A tryptophan on a β-strand marks one side of the binding site on our target, a DUF6968 domain-containing protein from Caulobacter. Nearby lie a pair of serines, an open strand edge and a helix.

The target: MQDDEMPVEFPDFNDEDGPPLKAGVACERTYQVVIGGAPQPLYCQWLVPEPWGSSWLCRATITMANGQIRNLKTGGVDSAQALILALQRVAADLLDGDIPAYWFDEDDDLGLPYMDLVAEDVAARKARFEAK

The starting 73-residue minibinder: MRSFLAFADKNGMVLHIRKNDGSVEAIPVDPEKYDDNGVMIQFPGVDYDPDDPEDIEKVKEIAKKAIEEMLEA

Structure prediction before any mutation:
């Protein structure tokens, strides 16, 4: 029986803080993937965008539990756009992968922005996850 | 003014553009193998007609230069 006035305790999302983010890291997040029937962490890190050539570069990494690291590069017209594209690139990689990642629930939206230029492809893959 | 997205990885370079009818087209640009992890760029504010083949060739060249620049980072 659901209670439509169920009290909500606001969690302290930062009460388990470790040290500050490493210098040069803009943001990070850990996802889960199910490998061999067991959830395994998948760690994502986005670096502070930097000017490069005639545009802006944002580097990101995806680190799997086995230590394998995927190094990603995205480019944009300013630092904000490069970072937004890097967030969108990781979302696309995780949705396009053979082993679906999730943040809280296996059917979630990863809490990342999606690219509008490939949105139909992303929506179809997300619908397959939700049907499981 | 339009945006385009280009992605280059081990399978080559593909340009993603929104056509005038609203659909998104993936256009192969270069089958040459690039980095396995790939390089992605998106540039808004480019003035081109996505239904004009000559404009698409210009956008391909912009995309190639930008991708090659990022590969050297």
């Amino acid at each position: 029986m659901q209670d439509d006035e169920m009290p909500v305790e606001f969690p302290d999302f930062n009460d388990e803080d470790g040290p500050p983010l490493k210098a040069g890291v803009a943001c990070e997040r850990t996802y889960q993937v199910v490998i061999g029937g067991a959830p395994q962490p998948l760690y994502c890190q986005w670096l502070v965008p930097e000017p490069w050539g005639s545009s802006w570069l944002c580097r990101a990494t995806i680190t799997m539990a086995n230590g394998q690291i995927r190094n990603l590069k995205t480019g944009g017209v300013d630092s904000a756009q490069a970072l937004i594209l890097a967030l969108q690139r990781v979302a696309a990689d995780l949705l396009d992968g053979d082993i679906p990642a999730y943040w809280f629930d296996e059917d979630d939206d990863l809490g990342l922005p999606y690219m509008d230029l490939v949105a139909e492809d992303v929506a179809a893959r997300k619908a397959r996850f939700e049907a499981k | 003014m339009r945006s385009f997205l280009a992605f280059a990885d081990k399978n080559g370079m593909v340009l993603h553009i929104r056509k005038n009818d609203g659909s998104v087209e993936a256009i192969p640009v270069d089958p040459e193998k690039y980095d396995d992890n790939g390089v992605m760029i998106q540039f808004p504010g480019v003035d081109y007609d996505p239904d004009d083949p000559e404009d698409i060739e210009k956008v391909k060249e912009i995309a190639k230069k930008a991708i090659e620049e990022m590969l050297e980072a």

Every structure and binding outcome here comes from prediction, and none has been measured.

At the start, binder Met40 and Gln42 pair their backbones with target Lys73 and Gly75, while the end of the binder's helix rests by that tryptophan, target Trp52. Each design changes the best binder so far, the incumbent, and its changes carry forward only if it takes that place.

Binder Phe7 touches target Arg89, and binder Asn37 meets target Arg70, Asn71 and Arg89. What do p.Phe7Tyr and p.Asn37Asp do to affinity? They raise predicted affinity greatly, giving a new incumbent. Both residues keep similar contacts, while binder Asp36 gains a salt bridge, and binder Gly38 a backbone bond, to target Lys73. A more acidic loop plausibly suits this basic patch, though neither change can be credited alone.

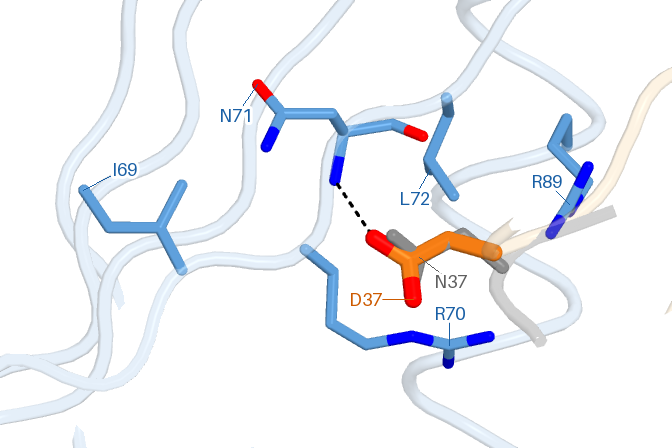
The p.Asn37Asp change beside target Arg70, Asn71 and Arg89, with the old side chain gray, the new one orange and target residues blue. Dashes in these pictures mark polar contacts in a single prediction; only those that persist from model to model count as bonds in the text.

Binder Ile41 rests on target Gly75. Suppose p.Ile41Arg were present: would the binder be poorer? No, it is predicted to be better, and becomes the incumbent. The arginine lies across target Gly75 and Gly76 and hydrogen-bonds to Ser55 and the Ser54 backbone. Its long stem and polar tip probably let it both pack and bond.

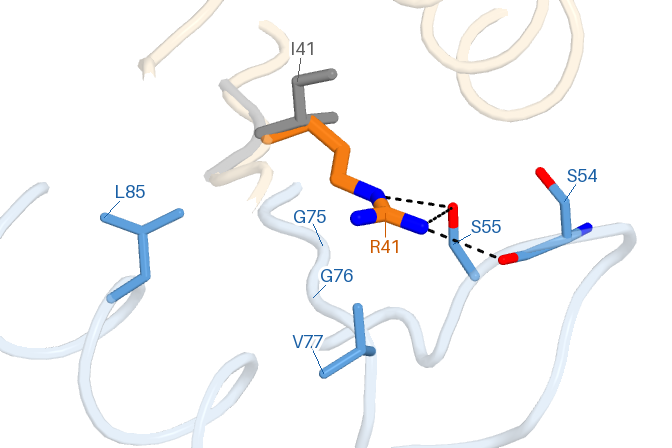
The p.Ile41Arg change beside target Ser54, Ser55, Gly75 and Gly76.

The binder's terminal Ala73 touches target Trp52. How would you evaluate p.Ala73Tyr? Predicted affinity decreases sharply. The tyrosine reaches target Glu50, Trp52, Leu57 and Arg59 and adds hydrogen bonds, so the contacts do not explain the loss.

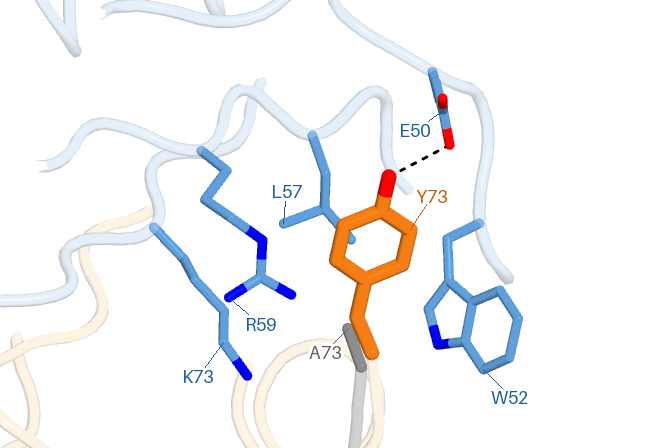
The p.Ala73Tyr change among target Glu50, Trp52, Leu57 and Arg59.

Binder His16 touches target Leu117, binder Val24 has no steady partner, and binder Met70 lies against target Ser55, Leu57, Thr74 and Gly75. Do p.His16Ile, p.Val24His and p.Met70Leu improve on the incumbent? No, predicted binding is on a par, and the incumbent stays. The isoleucine keeps target Leu117, the new histidine reaches Asp116 and Leu117, and the leucine gives up Thr74 and Gly75. Gains and losses may cancel.

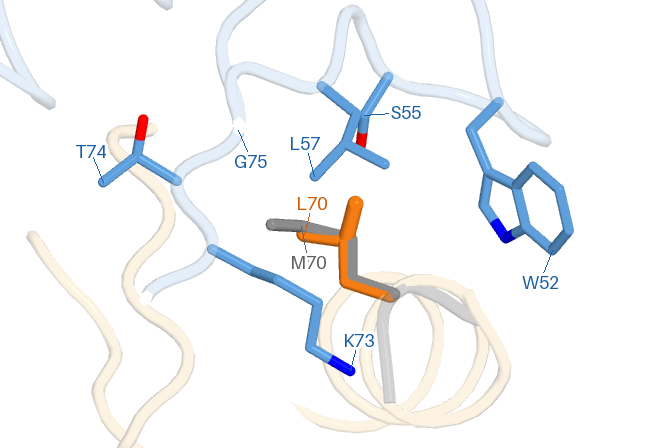
The p.Met70Leu change near target Ser55, Leu57, Thr74 and Gly75.

Binder Asp37 meets target Arg70, Asn71 and Arg89, binder Glu69 bonds to target Trp52 and Ser54, and binder Leu71 to target Lys73. What do p.Asp37Ser, p.Glu69Asp and p.Leu71Tyr do to affinity? They lower it greatly in the prediction. The serine disengages, the shorter aspartate misses target Ser54, and the tyrosine only grazes Lys73. With binder Asp36 also losing its salt bridge, the blame may be shared.

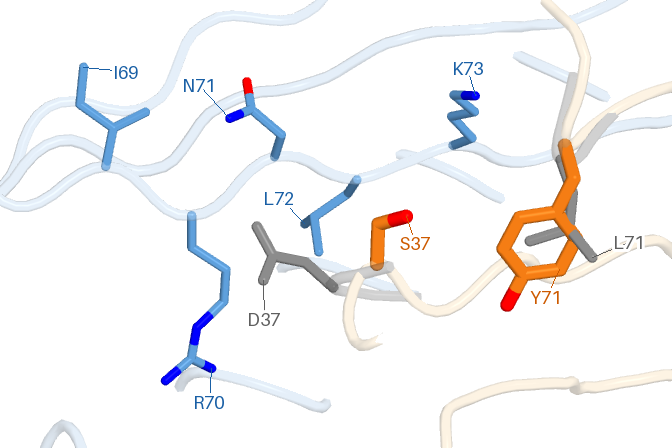
The p.Asp37Ser and p.Leu71Tyr changes near target Arg70, Asn71 and Lys73.

Binder Val14 and Val24 have no steady partners, while binder Met70 spans target Ser55, Leu57, Thr74 and Gly75. With p.Val14Phe, p.Val24His and p.Met70Leu, would the binder be poorer? No, it is predicted to be better, and all three carry forward. The leucine sits on target Leu57 and Gly75, the histidine brushes Asp116, and the phenylalanine makes no lasting target contact. The earlier design sharing two of these changes merely tied, so gaining binder Phe14 or keeping His16 seems to matter, for reasons the contacts leave unclear.

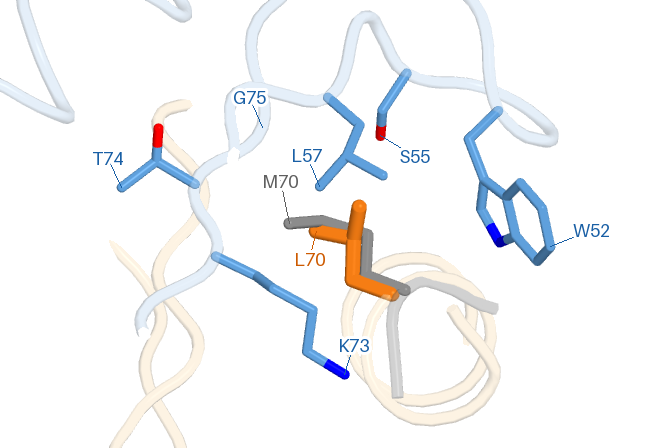
The p.Met70Leu change near target Leu57, Lys73 and Gly75.

Binder Gly38 pairs with the target's Lys73 backbone, and binder Leu70 touches target Leu57 and Gly75. What is the effect of p.Gly38Leu with p.Leu70Tyr? Computed affinity falls steeply. The new leucine reaches target Leu72 and Arg89, and the tyrosine bonds to Ser55, while binder Arg41 loses its bonds to both target serines. The tyrosine may be displacing a more useful partner.

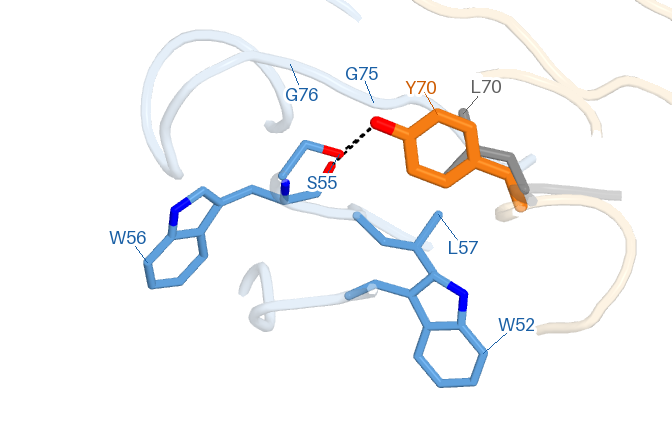
The p.Leu70Tyr change among target Trp52, Ser55, Trp56 and Leu57.

Binder Arg18 forms a salt bridge with target Asp116, binder Pro44 touches target Val77 and Gln81, and binder Leu70 covers target Leu57 and Gly75. Do p.Arg18Ala, p.Pro44Ser and p.Leu70Val improve binding? No, predicted binding declines greatly. The bridge goes, the serine trades packing for a bond to target Gln81, and the valine touches only Lys73. Lost nonpolar contact is one plausible cause.

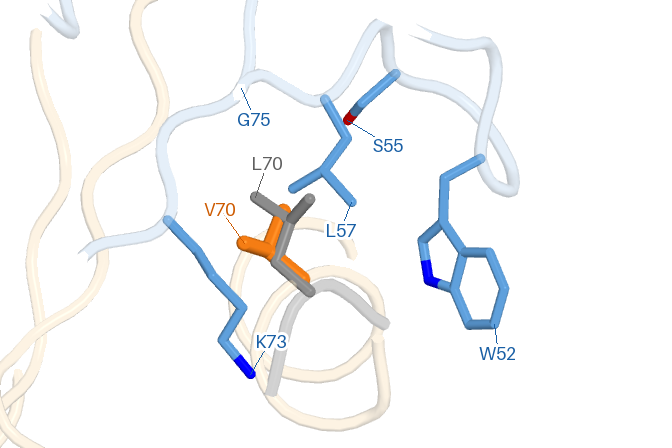
The p.Leu70Val change near target Leu57, Lys73 and Gly75.

Binder Asp36 pairs its charge with target Lys73, binder Arg41 bonds to both target serines, and binder Ala66 grazes target Ser54. What do p.Asp36Gln, p.Arg41Ser and p.Ala66Asn do to affinity? They lower predicted affinity substantially. The asparagine bonds to target Ser55, apparently too little to replace the lost salt bridge and arginine bonds.

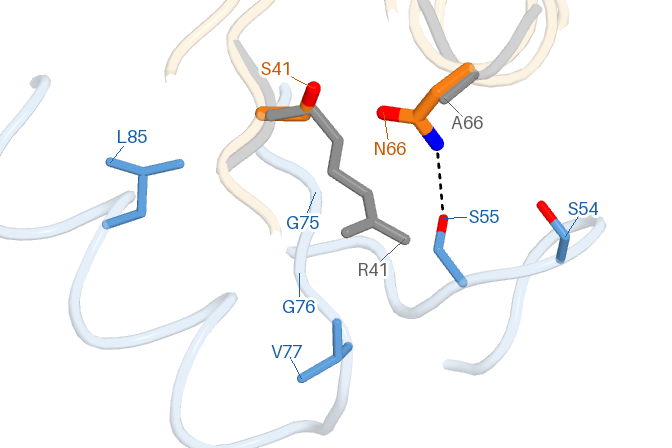
The p.Arg41Ser and p.Ala66Asn changes near target Ser54, Ser55 and Gly75.

Binder Met40 nestles against target Leu85, Arg89 and Met115, binder Gln42 pairs with target Gly75, and binder Ala73 touches target Trp52. Suppose p.Met40Arg, p.Gln42Tyr and p.Ala73Glu were present: would the binder be poorer? Yes, far poorer, as modelled. The glutamate gains a salt bridge to target Arg59, but the tyrosine loses the backbone pairing, and the arginine leaves Leu85 and Met115 while staying near Arg89. Repulsion between like charges probably contributes.

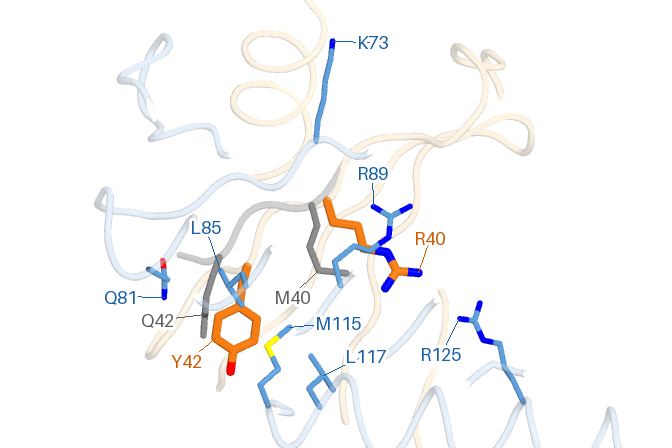
The p.Met40Arg and p.Gln42Tyr changes near target Leu85, Arg89 and Met115.

Binder Glu69 bonds to both side chain and backbone of target Ser54, and binder Glu72 skims target Trp52. How would you judge p.Glu69Leu with p.Glu72Asp? Predicted affinity decreases. The aspartate remains peripheral, while the leucine lies against target Trp52 and Gly53 but cannot hydrogen-bond to Ser54, a likely cost.

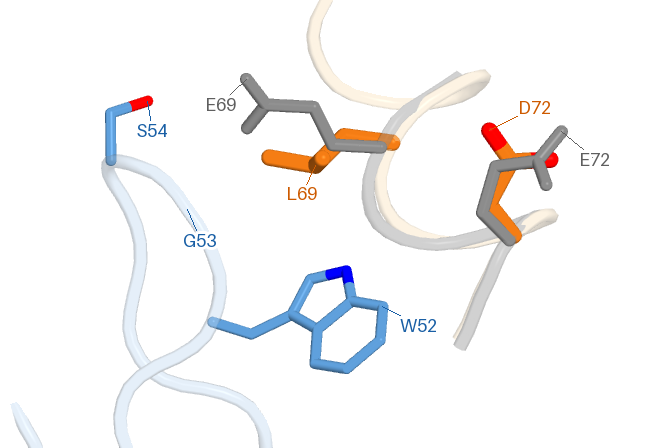
The p.Glu69Leu and p.Glu72Asp changes near target Trp52, Gly53 and Ser54.

Binder His24 brushes target Asp116, binder Gln42 pairs with target Gly75, and binder Glu69 holds target Ser54. Do p.His24Arg, p.Gln42Tyr and p.Glu69Tyr beat the incumbent? No, computed binding declines sharply. The arginine bonds to the target's Asp116 backbone and both tyrosines find packing, but the Ser54 bonds vanish again, which may outweigh those gains.

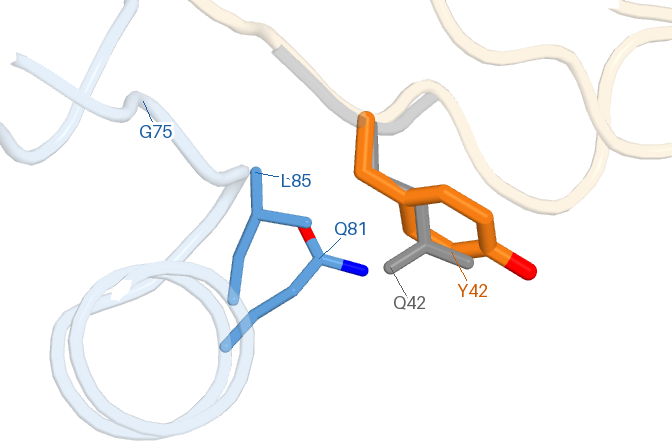
The p.Gln42Tyr change beside target Gly75, Gln81 and Leu85.

Binder Arg41 engages target Ser54, Ser55, Gly75 and Gly76. What does the reversion p.Arg41Ile do to affinity? It lowers predicted affinity greatly. Isoleucine keeps only target Gly75, supporting the idea that the arginine's reach to the serines matters.

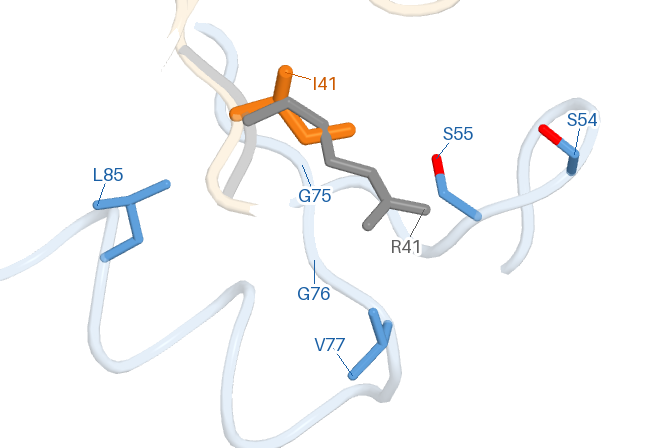
The p.Arg41Ile change beside target Ser54, Ser55 and Gly75.

Binder Gly38 shares a backbone bond with target Lys73. Would p.Gly38Gln make a poorer binder? Yes, a much poorer one is predicted. That bond survives, but binder Asp36 and Arg18 lose their salt bridges, and binder Asp37 its bond to target Asn71. The loop may need a shape that glycine adopts most easily.

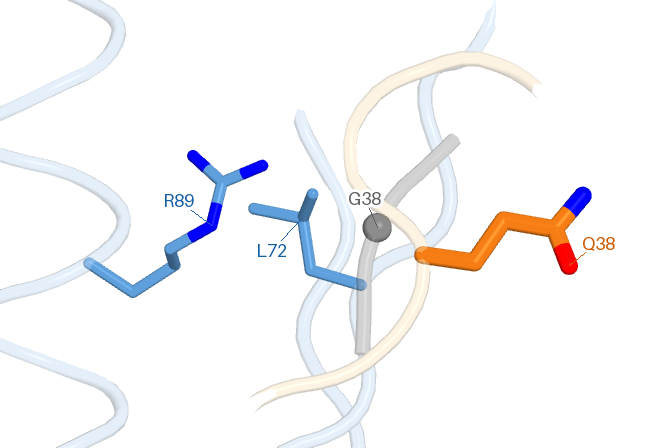
The p.Gly38Gln change near target Leu72 and Arg89.

Return to binder Arg41, whose tip meets target Ser54 and Ser55. What is the effect of p.Arg41Gln? Modelled affinity decreases. Glutamine touches target Gly75 and bonds to its backbone but misses the serines, so polarity without length seems only a partial substitute.

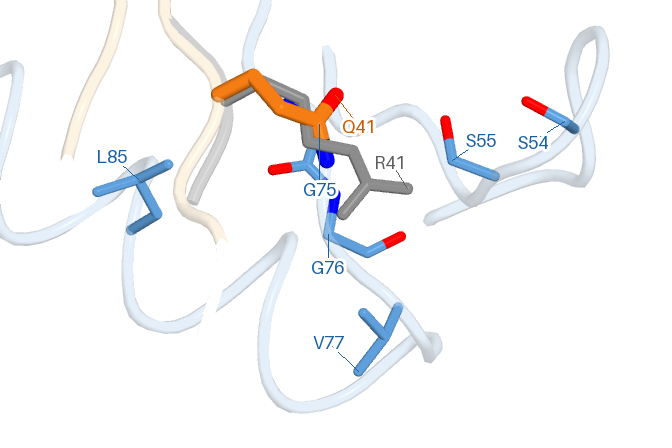
The p.Arg41Gln change beside target Ser54, Ser55 and Gly75.

Binder Asp37 contacts target Arg70, Asn71 and Arg89, binder Glu69 holds target Ser54, and binder Leu70 covers target Leu57 and Gly75. Do p.Asp37Glu, p.Glu69Gln and p.Leu70Phe improve binding? No, predicted binding declines greatly. The new glutamate forms a salt bridge with target Lys73 and the phenylalanine packs broadly, but the glutamine only skims Trp52. Hydrogen bonds lost at binder positions 37 and 69 may be responsible.

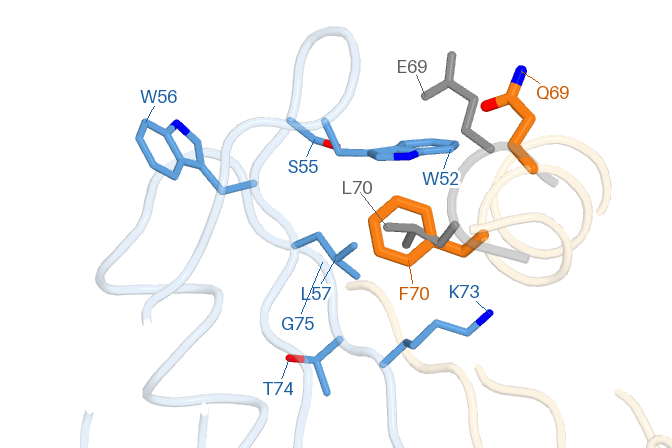
The p.Leu70Phe and p.Glu69Gln changes near target Trp52, Leu57 and Gly75.

Binder Arg41 crosses target Gly75 and Gly76 on its way to the serines. What does p.Arg41Gly do to affinity? It lowers computed affinity steeply. Glycine makes only glancing contact with target Gly75 and Leu85, and its flexibility may also loosen the binder's strand.

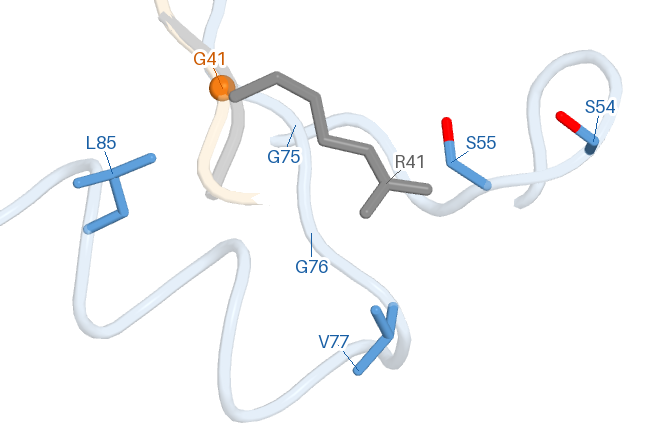
The p.Arg41Gly change near target Ser55, Gly75 and Leu85.

Binder Glu69 lies along target Trp52, Gly53 and Ser54. Suppose p.Glu69Arg were present: would the binder be poorer? Yes, far poorer in the prediction. The new arginine touches only target Trp52, and binder Arg41 loses its serine bonds too. Two positive side chains near the same target turn may disturb each other.

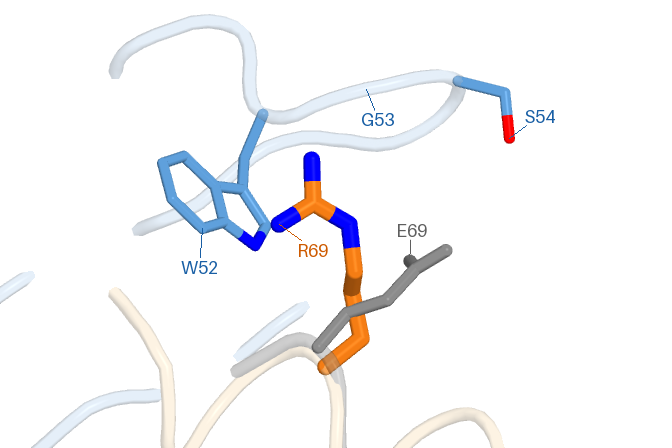
The p.Glu69Arg change beside target Trp52, Gly53 and Ser54.

Binder Arg18 makes a salt bridge with target Asp116. How would you evaluate p.Arg18Met? There is no discernible effect on predicted affinity, and the incumbent stays. Methionine finds no steady partner, so the bridge appears dispensable, perhaps because water competes well for those charges.

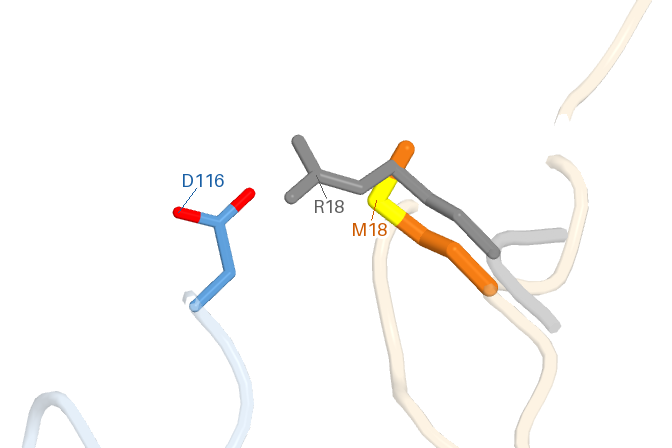
The p.Arg18Met change near target Asp116.

The best design overall carries p.Phe7Tyr, p.Val14Phe, p.Val24His, p.Asn37Asp, p.Ile41Arg and p.Met70Leu. It is predicted to bind far better than the start, with a confidently modelled interface.

Its sequence: MRSFLAYADKNGMFLHIRKNDGSHEAIPVDPEKYDDDGVMRQFPGVDYDPDDPEDIEKVKEIAKKAIEELLEA

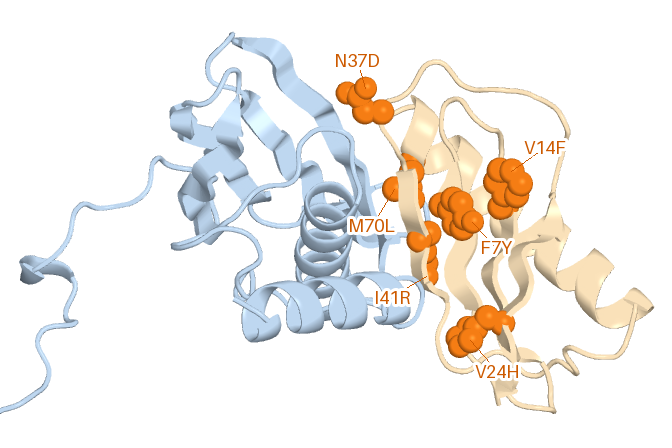
The final complex, with the target pale blue, the binder pale orange and side chains that differ from the start as orange spheres.

So what does this target want? The predictions favor a binder whose Gly38, Met40 and Gln42 pair backbones with target Lys73 and Gly75, with the nonpolar methionine against target Leu85 and Met115. Just before that strand, they favor acidic binder Asp36 and Asp37 facing the target's basic patch. At the target's Ser54 and Ser55, they favor the long hydrogen-bonding side chains of binder Arg41 and Glu69, with a medium-sized nonpolar residue, binder Leu70, on target Leu57.

Single changes argue against shortening binder Arg41, reversing the charge of Glu69, or placing glutamine at 38 or tyrosine at 73. Combined changes warn, less directly, against a positive charge at binder position 40 and against rings or valine at 70. Extra contacts alone are a poor guide to predicted affinity, especially when they come at the expense of the hydrogen bonds to the target's serines.